Engineer: The target is a peptidyl-prolyl cis-trans isomerase from Gammaproteobacteria: MIRFETSHGAFVVELFPKEAPITVENFQRYVDDGHFDGTIFHRIVPGFVIQGGGFTADFVNKRTRAPISNEAQNGLKNLRGTLSMARTSDINSATSQFFVNLADNAFLDHGPRDFGYAVFGRSPYGC

The starting antibody Fv, numbered sequentially along each chain, is: VH: QVQLQQSGSEMARPGASVKLPCKASGDTFTSYFLHWVKQRHGHGPEWIGNINPGEGLTNYAEKFKNKVTLTVDRSSRTVYMHLSRLTSEDSAVYYCTRGEGDAYLAYWGQGTSLTVSS VL: DILMTQTPLSLPVSLGDQASISCRSSQNLFYSPLGDSLEWYLQRPGQSPKLLIYKVSNRASGVPDRFSGSGSGTDFTLKISRVEAEDLGIYYCFQDSGKSITFGGGTKLEIK

Backbone model:
Amino acid sequence: MIRFETSHGAFVVELFPKEAPITVENFQRYVDDGHFDGTIFHRIVPGFVIQGGGFTADFVNKRTRAPISNEAQNGLKNLRGTLSMARTSDINSATSQFFVNLADNAFLDHGPRDFGYAVFGRSPYGC
Amino acid sequence: QVQLQQSGSEMARPGASVKLPCKASGDTFTSYFLHWVKQRHGHGPEWIGNINPGEGLTNYAEKFKNKVTLTVDRSSRTVYMHLSRLTSEDSAVYYCTRGEGDAYLAYWGQGTSLTVSS
Amino acid sequence: DILMTQTPLSLPVSLGDQASISCRSSQNLFYSPLGDSLEWYLQRPGQSPKLLIYKVSNRASGVPDRFSGSGSGTDFTLKISRVEAEDLGIYYCFQDSGKSITFGGGTKLEIK
Repeated sequence: MIRFETSHGAFVVELFPKEAPITVENFQRYVDDGHFDGTIFHRIVPGFVIQGGGFTADFVNKRTRAPISNEAQNGLKNLRGTLSMARTSDINSATSQFFVNLADNAFLDHGPRDFGYAVFGRSPYGC
Repeated sequence: QVQLQQSGSEMARPGASVKLPCKASGDTFTSYFLHWVKQRHGHGPEWIGNINPGEGLTNYAEKFKNKVTLTVDRSSRTVYMHLSRLTSEDSAVYYCTRGEGDAYLAYWGQGTSLTVSS
Repeated sequence: DILMTQTPLSLPVSLGDQASISCRSSQNLFYSPLGDSLEWYLQRPGQSPKLLIYKVSNRASGVPDRFSGSGSGTDFTLKISRVEAEDLGIYYCFQDSGKSITFGGGTKLEIK
């Protein structure tokens, strides 16, 4: 369980280290480094996602460690309330940015259409 | 540097099948889906489908599901597009293309010109 | 599928003119995993398409700053501040919403 304190309240994230061990270790390292302090949710799309973890309020992209392998094959679905790693069109390009699913976003799941986006946690409360 | 090498021209008769290669060189082969695009003379491009080179999983536009099969040979870093039951409507240039960073279709092969005629 | 409608179909210009090309989508494009997934390509005669702009407004490597993209939602524009001979050809817009992948029908930039 990780607690985020934001200007709009606090929310708690339950991580899934069994299903997404590489992703959870990476996320935990960013948390332990204080990387997310001062970052914003720079992209908000109602009915879809909120995305953050990369930019400060000045829209300065914070430096990241090397990207990680994509664990979207882990069987977890991009259901409402889950957290997934953002990335580029490079399947293995995720670093620190993540998004919260505001809906069941099945088209983000691993499959033939797209490799998908690795679910690594959930927020059981809609903080 | 990333390059997508295609054959220049292919000819086939109606009813036959053809197999078009796209050989990737440069960086990682399995980090990007490889896409195929059809362009008939005088027309705009149409997206055909894509393949995950690492898993071999494929996805097709509905129009092409019964026409096209994509396969991969990882050892030669080559994706193949198989076109079946050819008609004159299949005469076109076929491009392979892949992403780079935030761009979806950044690198393009030079295209294969397929002519289907009696 | 999301329809991508380009206007005009043909745009005759003199060299040095400013050019503006429109692309409209039948649905909002901000429901894409990477954000607005709108791209622009130039296809010169006998050549493959070449990426000019990705994510609405980002120039691809090696693309001159006379090319600029703008727009959001359903309405997008490519501008060329001073047309050069190498800019002649057919321009296509493209979207990948994560649900469908489609191109615009094209705009031919040609000499008056």

Analyst: All structures and outcomes here are computed predictions, not laboratory measurements.

Engineer: What happens with heavy-chain p.Phe33Trp and light-chain p.Tyr31Asp?

Analyst: Computed binding goes down sharply, and no reliable pose emerges. Heavy-chain Phe33 lies against target Ile91 and Arg113 through Phe115, while light-chain Tyr31 covers target Val45 and Phe48. Tryptophan may crowd the first site, or aspartate may suit the nonpolar second poorly.

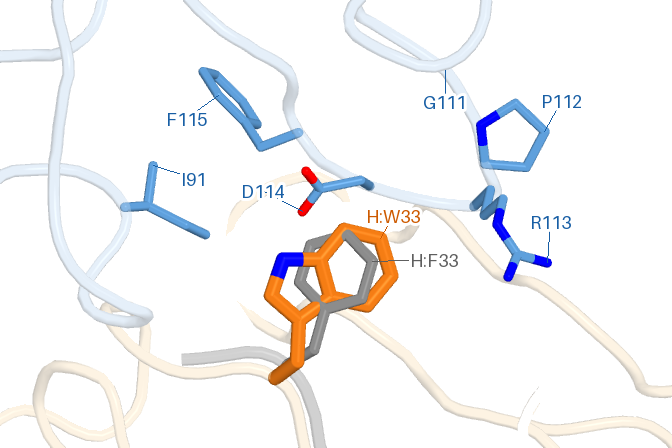
Heavy-chain p.Phe33Trp overlaid near target Ile91 and Phe115, with the old side chain gray, the new orange and target residues blue. The close-ups each come from a single predicted structure, whose polar contacts are dashed; the text goes by what most predictions agree on, which may be fewer bonds.

Engineer: And light-chain p.Phe30Gln, p.Ser97Thr and p.Gly98Gln?

Analyst: The modelled interaction gets stronger, making this the reference. Gln30 in CDR-L1 and Gln98 in CDR-L3 preserve backbone hydrogen bonds to target Arg43 and Arg113, adding packing on target Val45 and Phe107, respectively. Thr97 makes no lasting contact. The added packing plausibly outweighs some lost nearby.

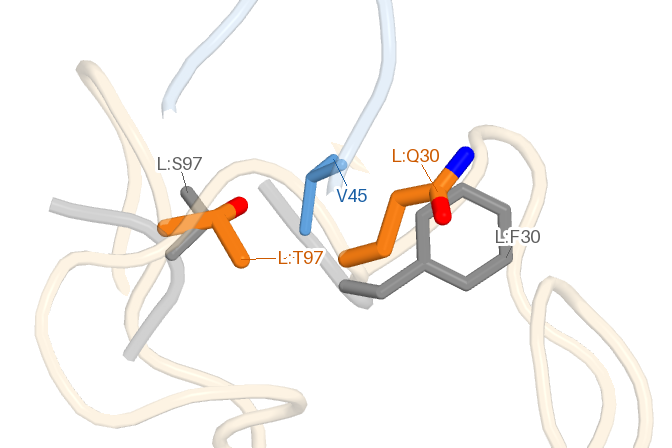
Light-chain p.Phe30Gln and p.Ser97Thr, with target Val45.

Engineer: What about heavy-chain p.Phe33Arg and p.Glu55His?

Analyst: This design is predicted to bind far worse. Arg33 forms a salt bridge with target Asp114 but gives up phenylalanine's packing, and His55 loses glutamate's hydrogen bonds to target Gln73 and His110. Burying arginine's charge may cost more than the bridge repays.

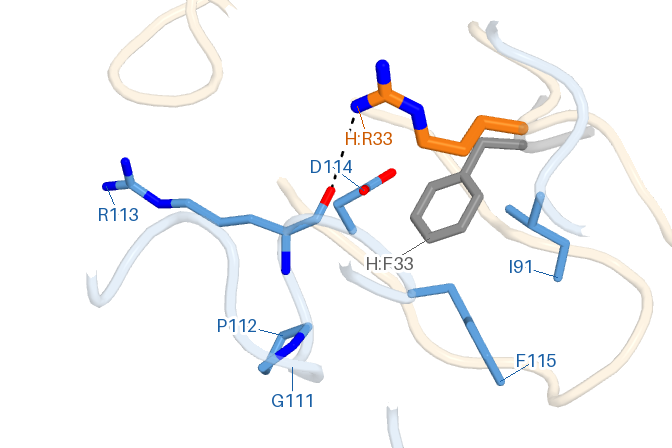
Heavy-chain p.Phe33Arg near target Arg113 and Asp114.

Engineer: Next, heavy-chain p.Phe33Ala, p.Asn50His, p.Glu100Lys and p.Tyr104Trp?

Analyst: Computed binding goes up, and all four carry into the reference. Ala33 gives up phenylalanine's contacts, but His50 hydrogen-bonds to the target's Arg113 backbone, and Trp104 reaches target Ser89, which Lys100 still only grazes. Shrinking position 33 may make room for histidine, though no change is isolated.

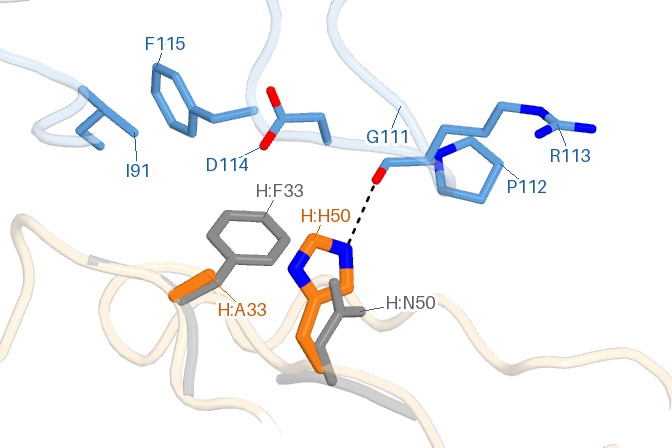
Heavy-chain p.Phe33Ala and p.Asn50His near target Arg113.

Engineer: How do heavy-chain p.Gly101Pro and p.Asp102Asn fare with light-chain p.Ser32Phe?

Analyst: The modelled interaction gets much weaker, with no dependable pose. Heavy-chain Gly101 bonds through its backbone to target Thr88 and Ser89, and Asp102 rests on that threonine. Proline lacks an amide hydrogen and could disrupt this pairing; phenylalanine could disturb light-chain Ser32's backbone bond to target Arg43.

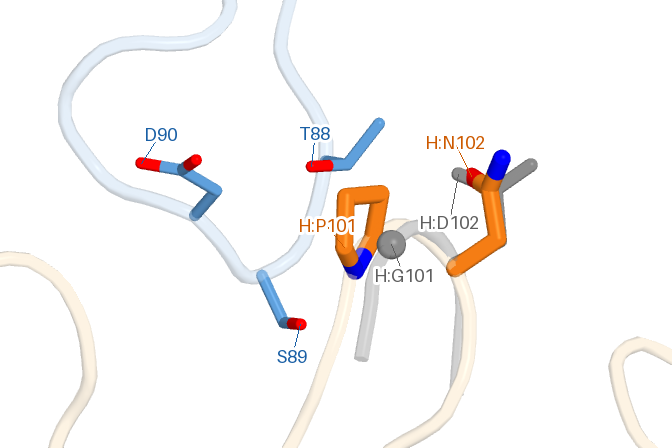
Heavy-chain p.Gly101Pro and p.Asp102Asn overlaid near target Thr88 and Ser89.

Engineer: Consider heavy-chain p.Glu55Leu and p.Ala103Val with light-chain p.Ser32Asp and p.Gly35Ile.

Analyst: Computed binding goes down steeply, leaving the pose uncertain. Leucine cannot supply heavy-chain Glu55's hydrogen bond to target His110. The others enlarge small residues beside target Ser89 and Arg43, possibly distorting backbone contacts.

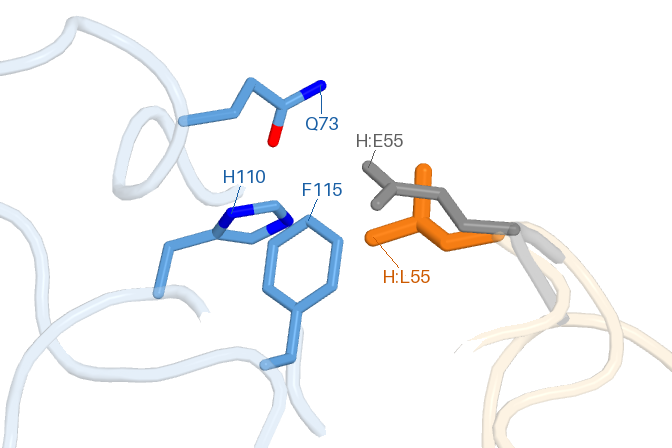
Heavy-chain p.Glu55Leu overlaid near target His110 and Phe115.

Engineer: And heavy-chain p.Ser31Ala, p.Leu57Phe, p.Asn59Asp and p.Gly99Ser?

Analyst: The design is predicted to bind much worse. Phe57 gains packing on target His110, Asp114 and Phe115, but Ala31 loses serine's hydrogen bonds to target Ile91 and Asn92. Asp59 loses the bond to the target's Arg113 backbone, perhaps because it cannot donate one. Ser99, like glycine, hardly meets the target.

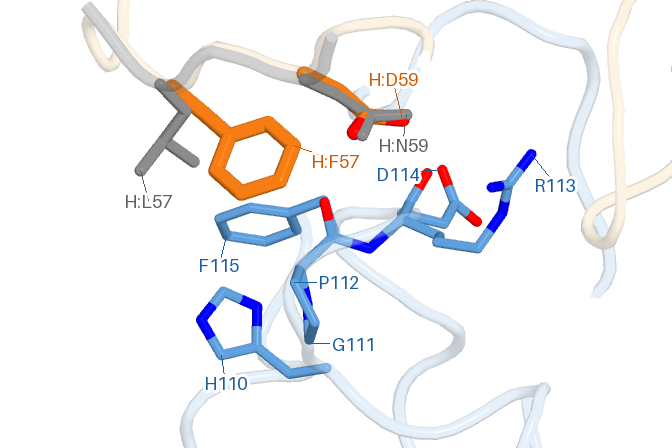
Heavy-chain p.Leu57Phe and p.Asn59Asp near target Arg113 and Phe115, with the old binder overlaid.

Engineer: What follows from heavy-chain p.Asn52Tyr and p.Glu55Ile?

Analyst: The modelled interaction gets stronger, so this becomes the reference. Where Asn52 merely brushed the target, tyrosine packs on target Ile91, Asp114 and Phe115 and hydrogen-bonds to the aspartate. Ile55 stays against target Phe115 but loses the His110 bond. A ring with a polar tip seems suited to this mixed surface.

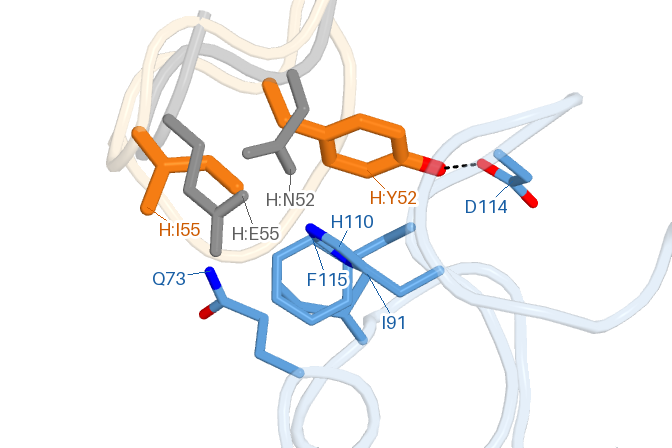
Heavy-chain p.Asn52Tyr and p.Glu55Ile near target Ile91, Asp114 and Phe115.

Engineer: Now heavy-chain p.Gly99Thr with light-chain p.Tyr31Ile and p.Lys99Tyr?

Analyst: Computed binding goes down heavily, without a trustworthy pose. Isoleucine may not replace light-chain Tyr31's ring on target Val45 and Phe48. Tyrosine could upset light-chain Lys99's contacts with target Phe107 and Arg113, and threonine could strain CDR-H3.

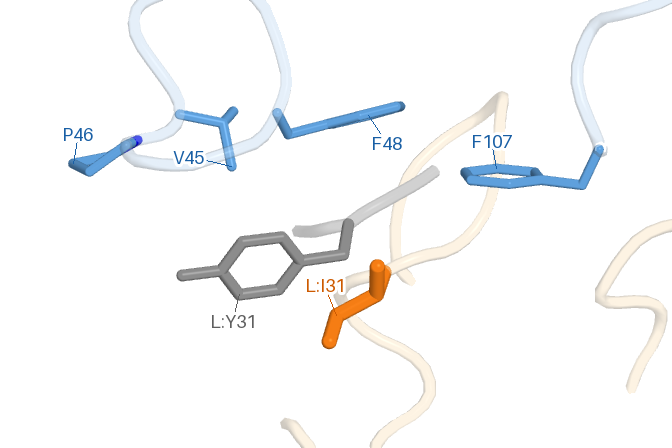
Light-chain p.Tyr31Ile near target Val45 and Phe48.

Engineer: What about heavy-chain p.Lys100Ile and p.Gly101Asn?

Analyst: This pair is predicted to bind worse. Asn101 retains glycine's backbone bonds to target Ser89, and position 100 remains marginal, so the contacts don't explain the decline.

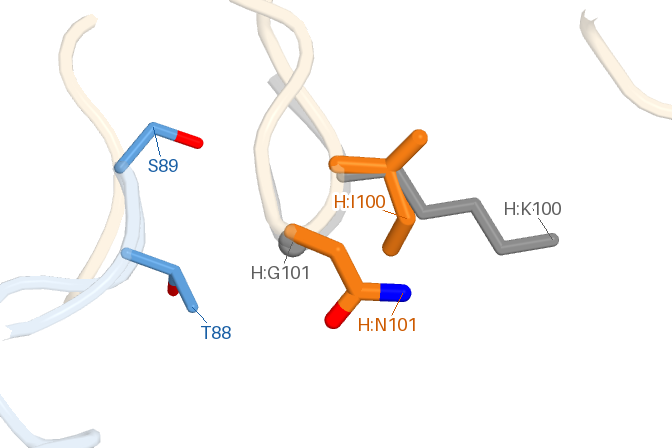
Heavy-chain p.Lys100Ile and p.Gly101Asn near target Thr88 and Ser89.

Engineer: And heavy-chain p.Tyr52Ala with p.Asn59Gln?

Analyst: The modelled interaction gets far weaker. Alanine surrenders tyrosine's packing and its bond to target Asp114. The longer Gln59 still touches target Arg113 but no longer bonds to its backbone. Either loss could matter.

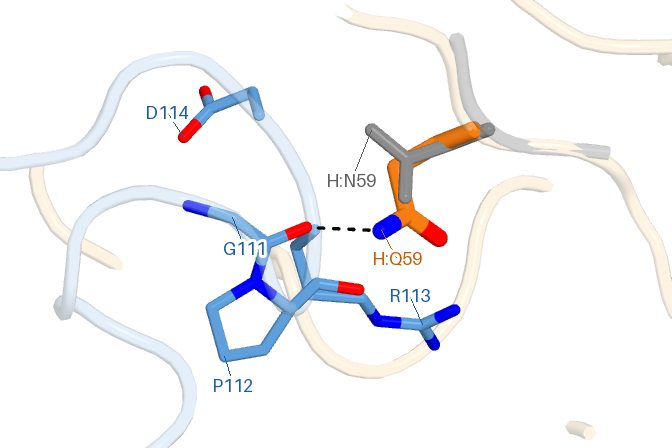
Heavy-chain p.Asn59Gln near target Arg113 and Asp114.

Engineer: How about heavy-chain p.Leu57His and p.Trp104His?

Analyst: Computed binding goes down. His57 keeps leucine's contact with target Phe115 and adds a bond to the target's Gly111 backbone, but the smaller His104 scarcely reaches target Ser89. Losing tryptophan's packing may outweigh that bond.

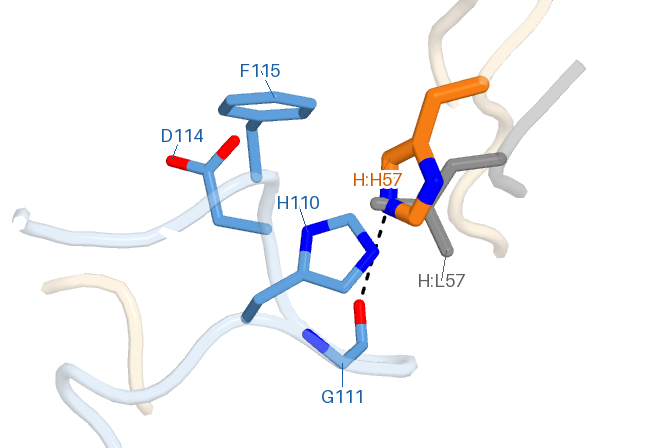
Heavy-chain p.Leu57His near target Gly111 and Phe115.

Engineer: Next, heavy-chain p.Phe29Ser and p.Ile55Glu with light-chain p.Gln98Ile?

Analyst: Computed binding stays about level, and the reference stands. Heavy-chain Glu55 regains the target His110 bond, while position 29 stays off the interface. Light-chain Ile98 packs on target Phe107 and Asp114 as glutamine does. These positions look tolerant, unless their effects cancel.

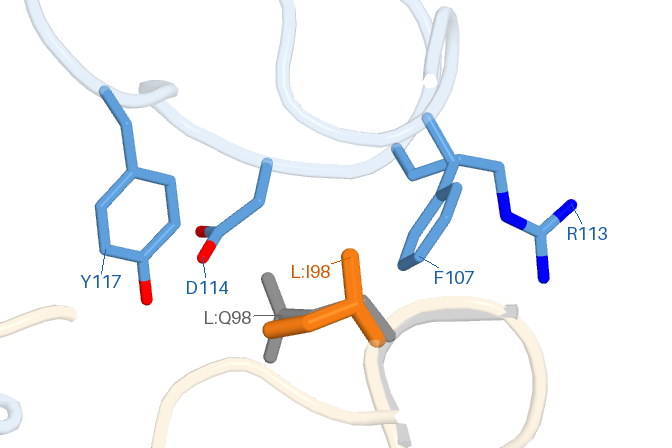
Light-chain p.Gln98Ile near target Phe107 and Asp114.

Engineer: What of heavy-chain p.Tyr52Arg with light-chain p.Gln30Trp and p.Ser32Trp?

Analyst: The design is predicted to bind far worse and has no credible pose. Arginine removes the ring lying on target Ile91 and Phe115. Two tryptophans may crowd CDR-L1, where light-chain Gln30 and Ser32 hold target Arg43 through their backbones.

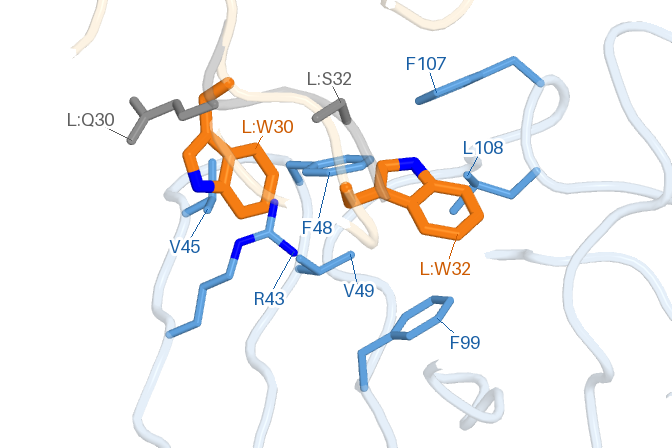
Light-chain p.Gln30Trp and p.Ser32Trp overlaid near target Arg43, Val45 and Phe48.

Engineer: And heavy-chain p.His50Tyr, p.Leu57Lys and p.Gly101Leu with light-chain p.Lys99Arg?

Analyst: The modelled interaction gets much weaker, with no settled pose. Heavy-chain positions 50 and 101 gain bulk beside target Asp114 and Ser89, and lysine puts charge by target Phe115. Arginine keeps light-chain Lys99's charge but reshapes its contact with target Phe107. No single cause can be assigned.

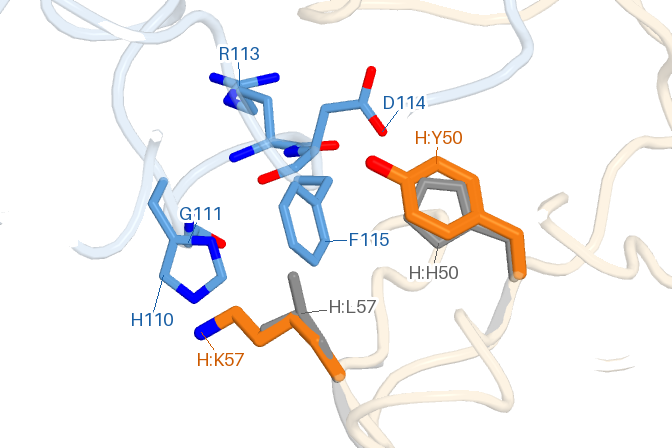
Heavy-chain p.His50Tyr and p.Leu57Lys overlaid near target Asp114 and Phe115.

Engineer: What about heavy-chain p.Asp102Asn with light-chain p.Ser32Asn?

Analyst: Computed binding goes down. Heavy-chain Asn102 packs more closely on target Thr88, and light-chain Asn32 keeps the backbone bond to target Arg43. Light-chain Lys99 loses its packing on target Phe107, which may contribute.

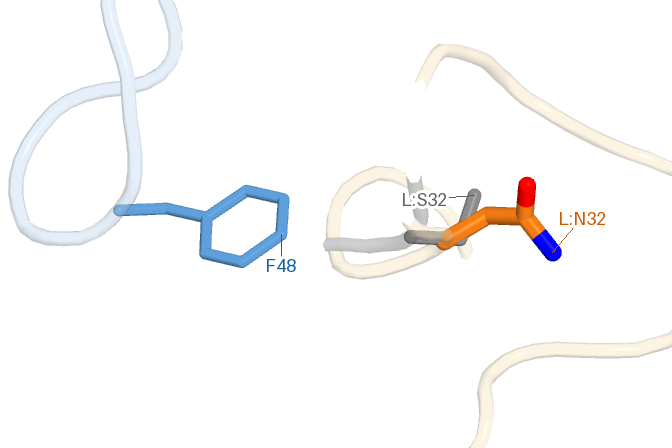
Light-chain p.Ser32Asn near target Phe48.

Engineer: And heavy-chain p.Gly99Leu with light-chain p.Tyr31Asp and p.Ser32Ala?

Analyst: This is predicted to bind much worse, with no reliable pose. Aspartate removes the ring from target Val45 and Phe48, alanine drops a hydroxyl from the loop holding target Arg43, and leucine may crowd CDR-H3 near target Ser89.

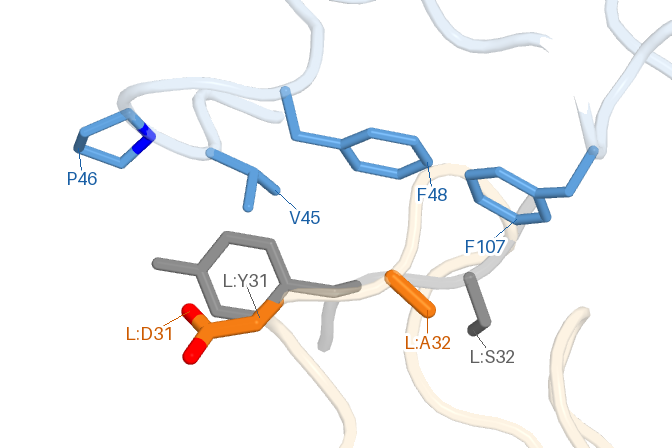
Light-chain p.Tyr31Asp and p.Ser32Ala overlaid near target Val45 and Phe48.

Engineer: Which design comes out best overall?

Analyst: The reference carries light-chain p.Phe30Gln, p.Ser97Thr and p.Gly98Gln with heavy-chain p.Phe33Ala, p.Asn50His, p.Asn52Tyr, p.Glu55Ile, p.Glu100Lys and p.Tyr104Trp. It has a confident modelled interface and is predicted to bind far better than the start: VH: QVQLQQSGSEMARPGASVKLPCKASGDTFTSYALHWVKQRHGHGPEWIGHIYPGIGLTNYAEKFKNKVTLTVDRSSRTVYMHLSRLTSEDSAVYYCTRGKGDAWLAYWGQGTSLTVSS VL: DILMTQTPLSLPVSLGDQASISCRSSQNLQYSPLGDSLEWYLQRPGQSPKLLIYKVSNRASGVPDRFSGSGSGTDFTLKISRVEAEDLGIYYCFQDTQKSITFGGGTKLEIK

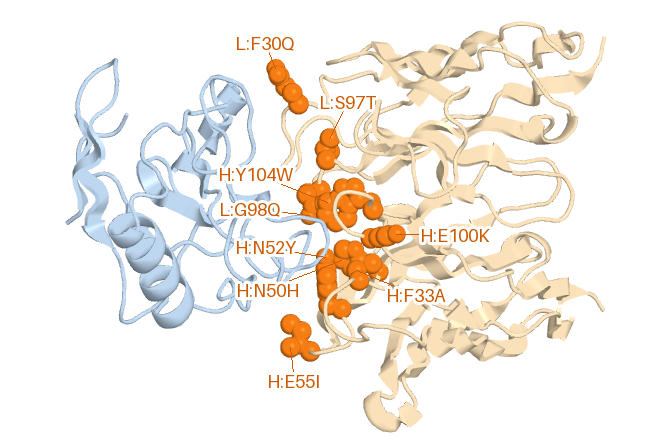
The final complex, with the target pale blue, the binder pale orange and changed side chains as orange spheres.

Engineer: What does this target want from a binder?

Analyst: Around target Ile91 and Arg113 through Phe115, the predictions favor heavy-chain Tyr52 for packing and hydrogen bonding, Asn59 as a short donor, and Leu57, alongside small Ala33 and His50. Position 55 accommodates isoleucine or glutamate. Heavy-chain Ser31 bonds to target Ile91 and Asn92, while target Ser89 suits backbone bonds from small heavy-chain Gly101 and Ala103, with broad Trp104 alongside.

On the light chain, they favor aromatic Tyr31 over target Val45 and Phe48, backbone bonds from Gln30, Ser32 and Pro33 to target Arg43, and side chains at 98 and 99 that reach target Phe107.

They disfavor enlarging heavy-chain Gly99 or Gly101 and replacing heavy-chain Tyr52 or light-chain Tyr31 or Ser32. Every design doing so is predicted to bind worse, though each also carries other changes, so these preferences remain inferences.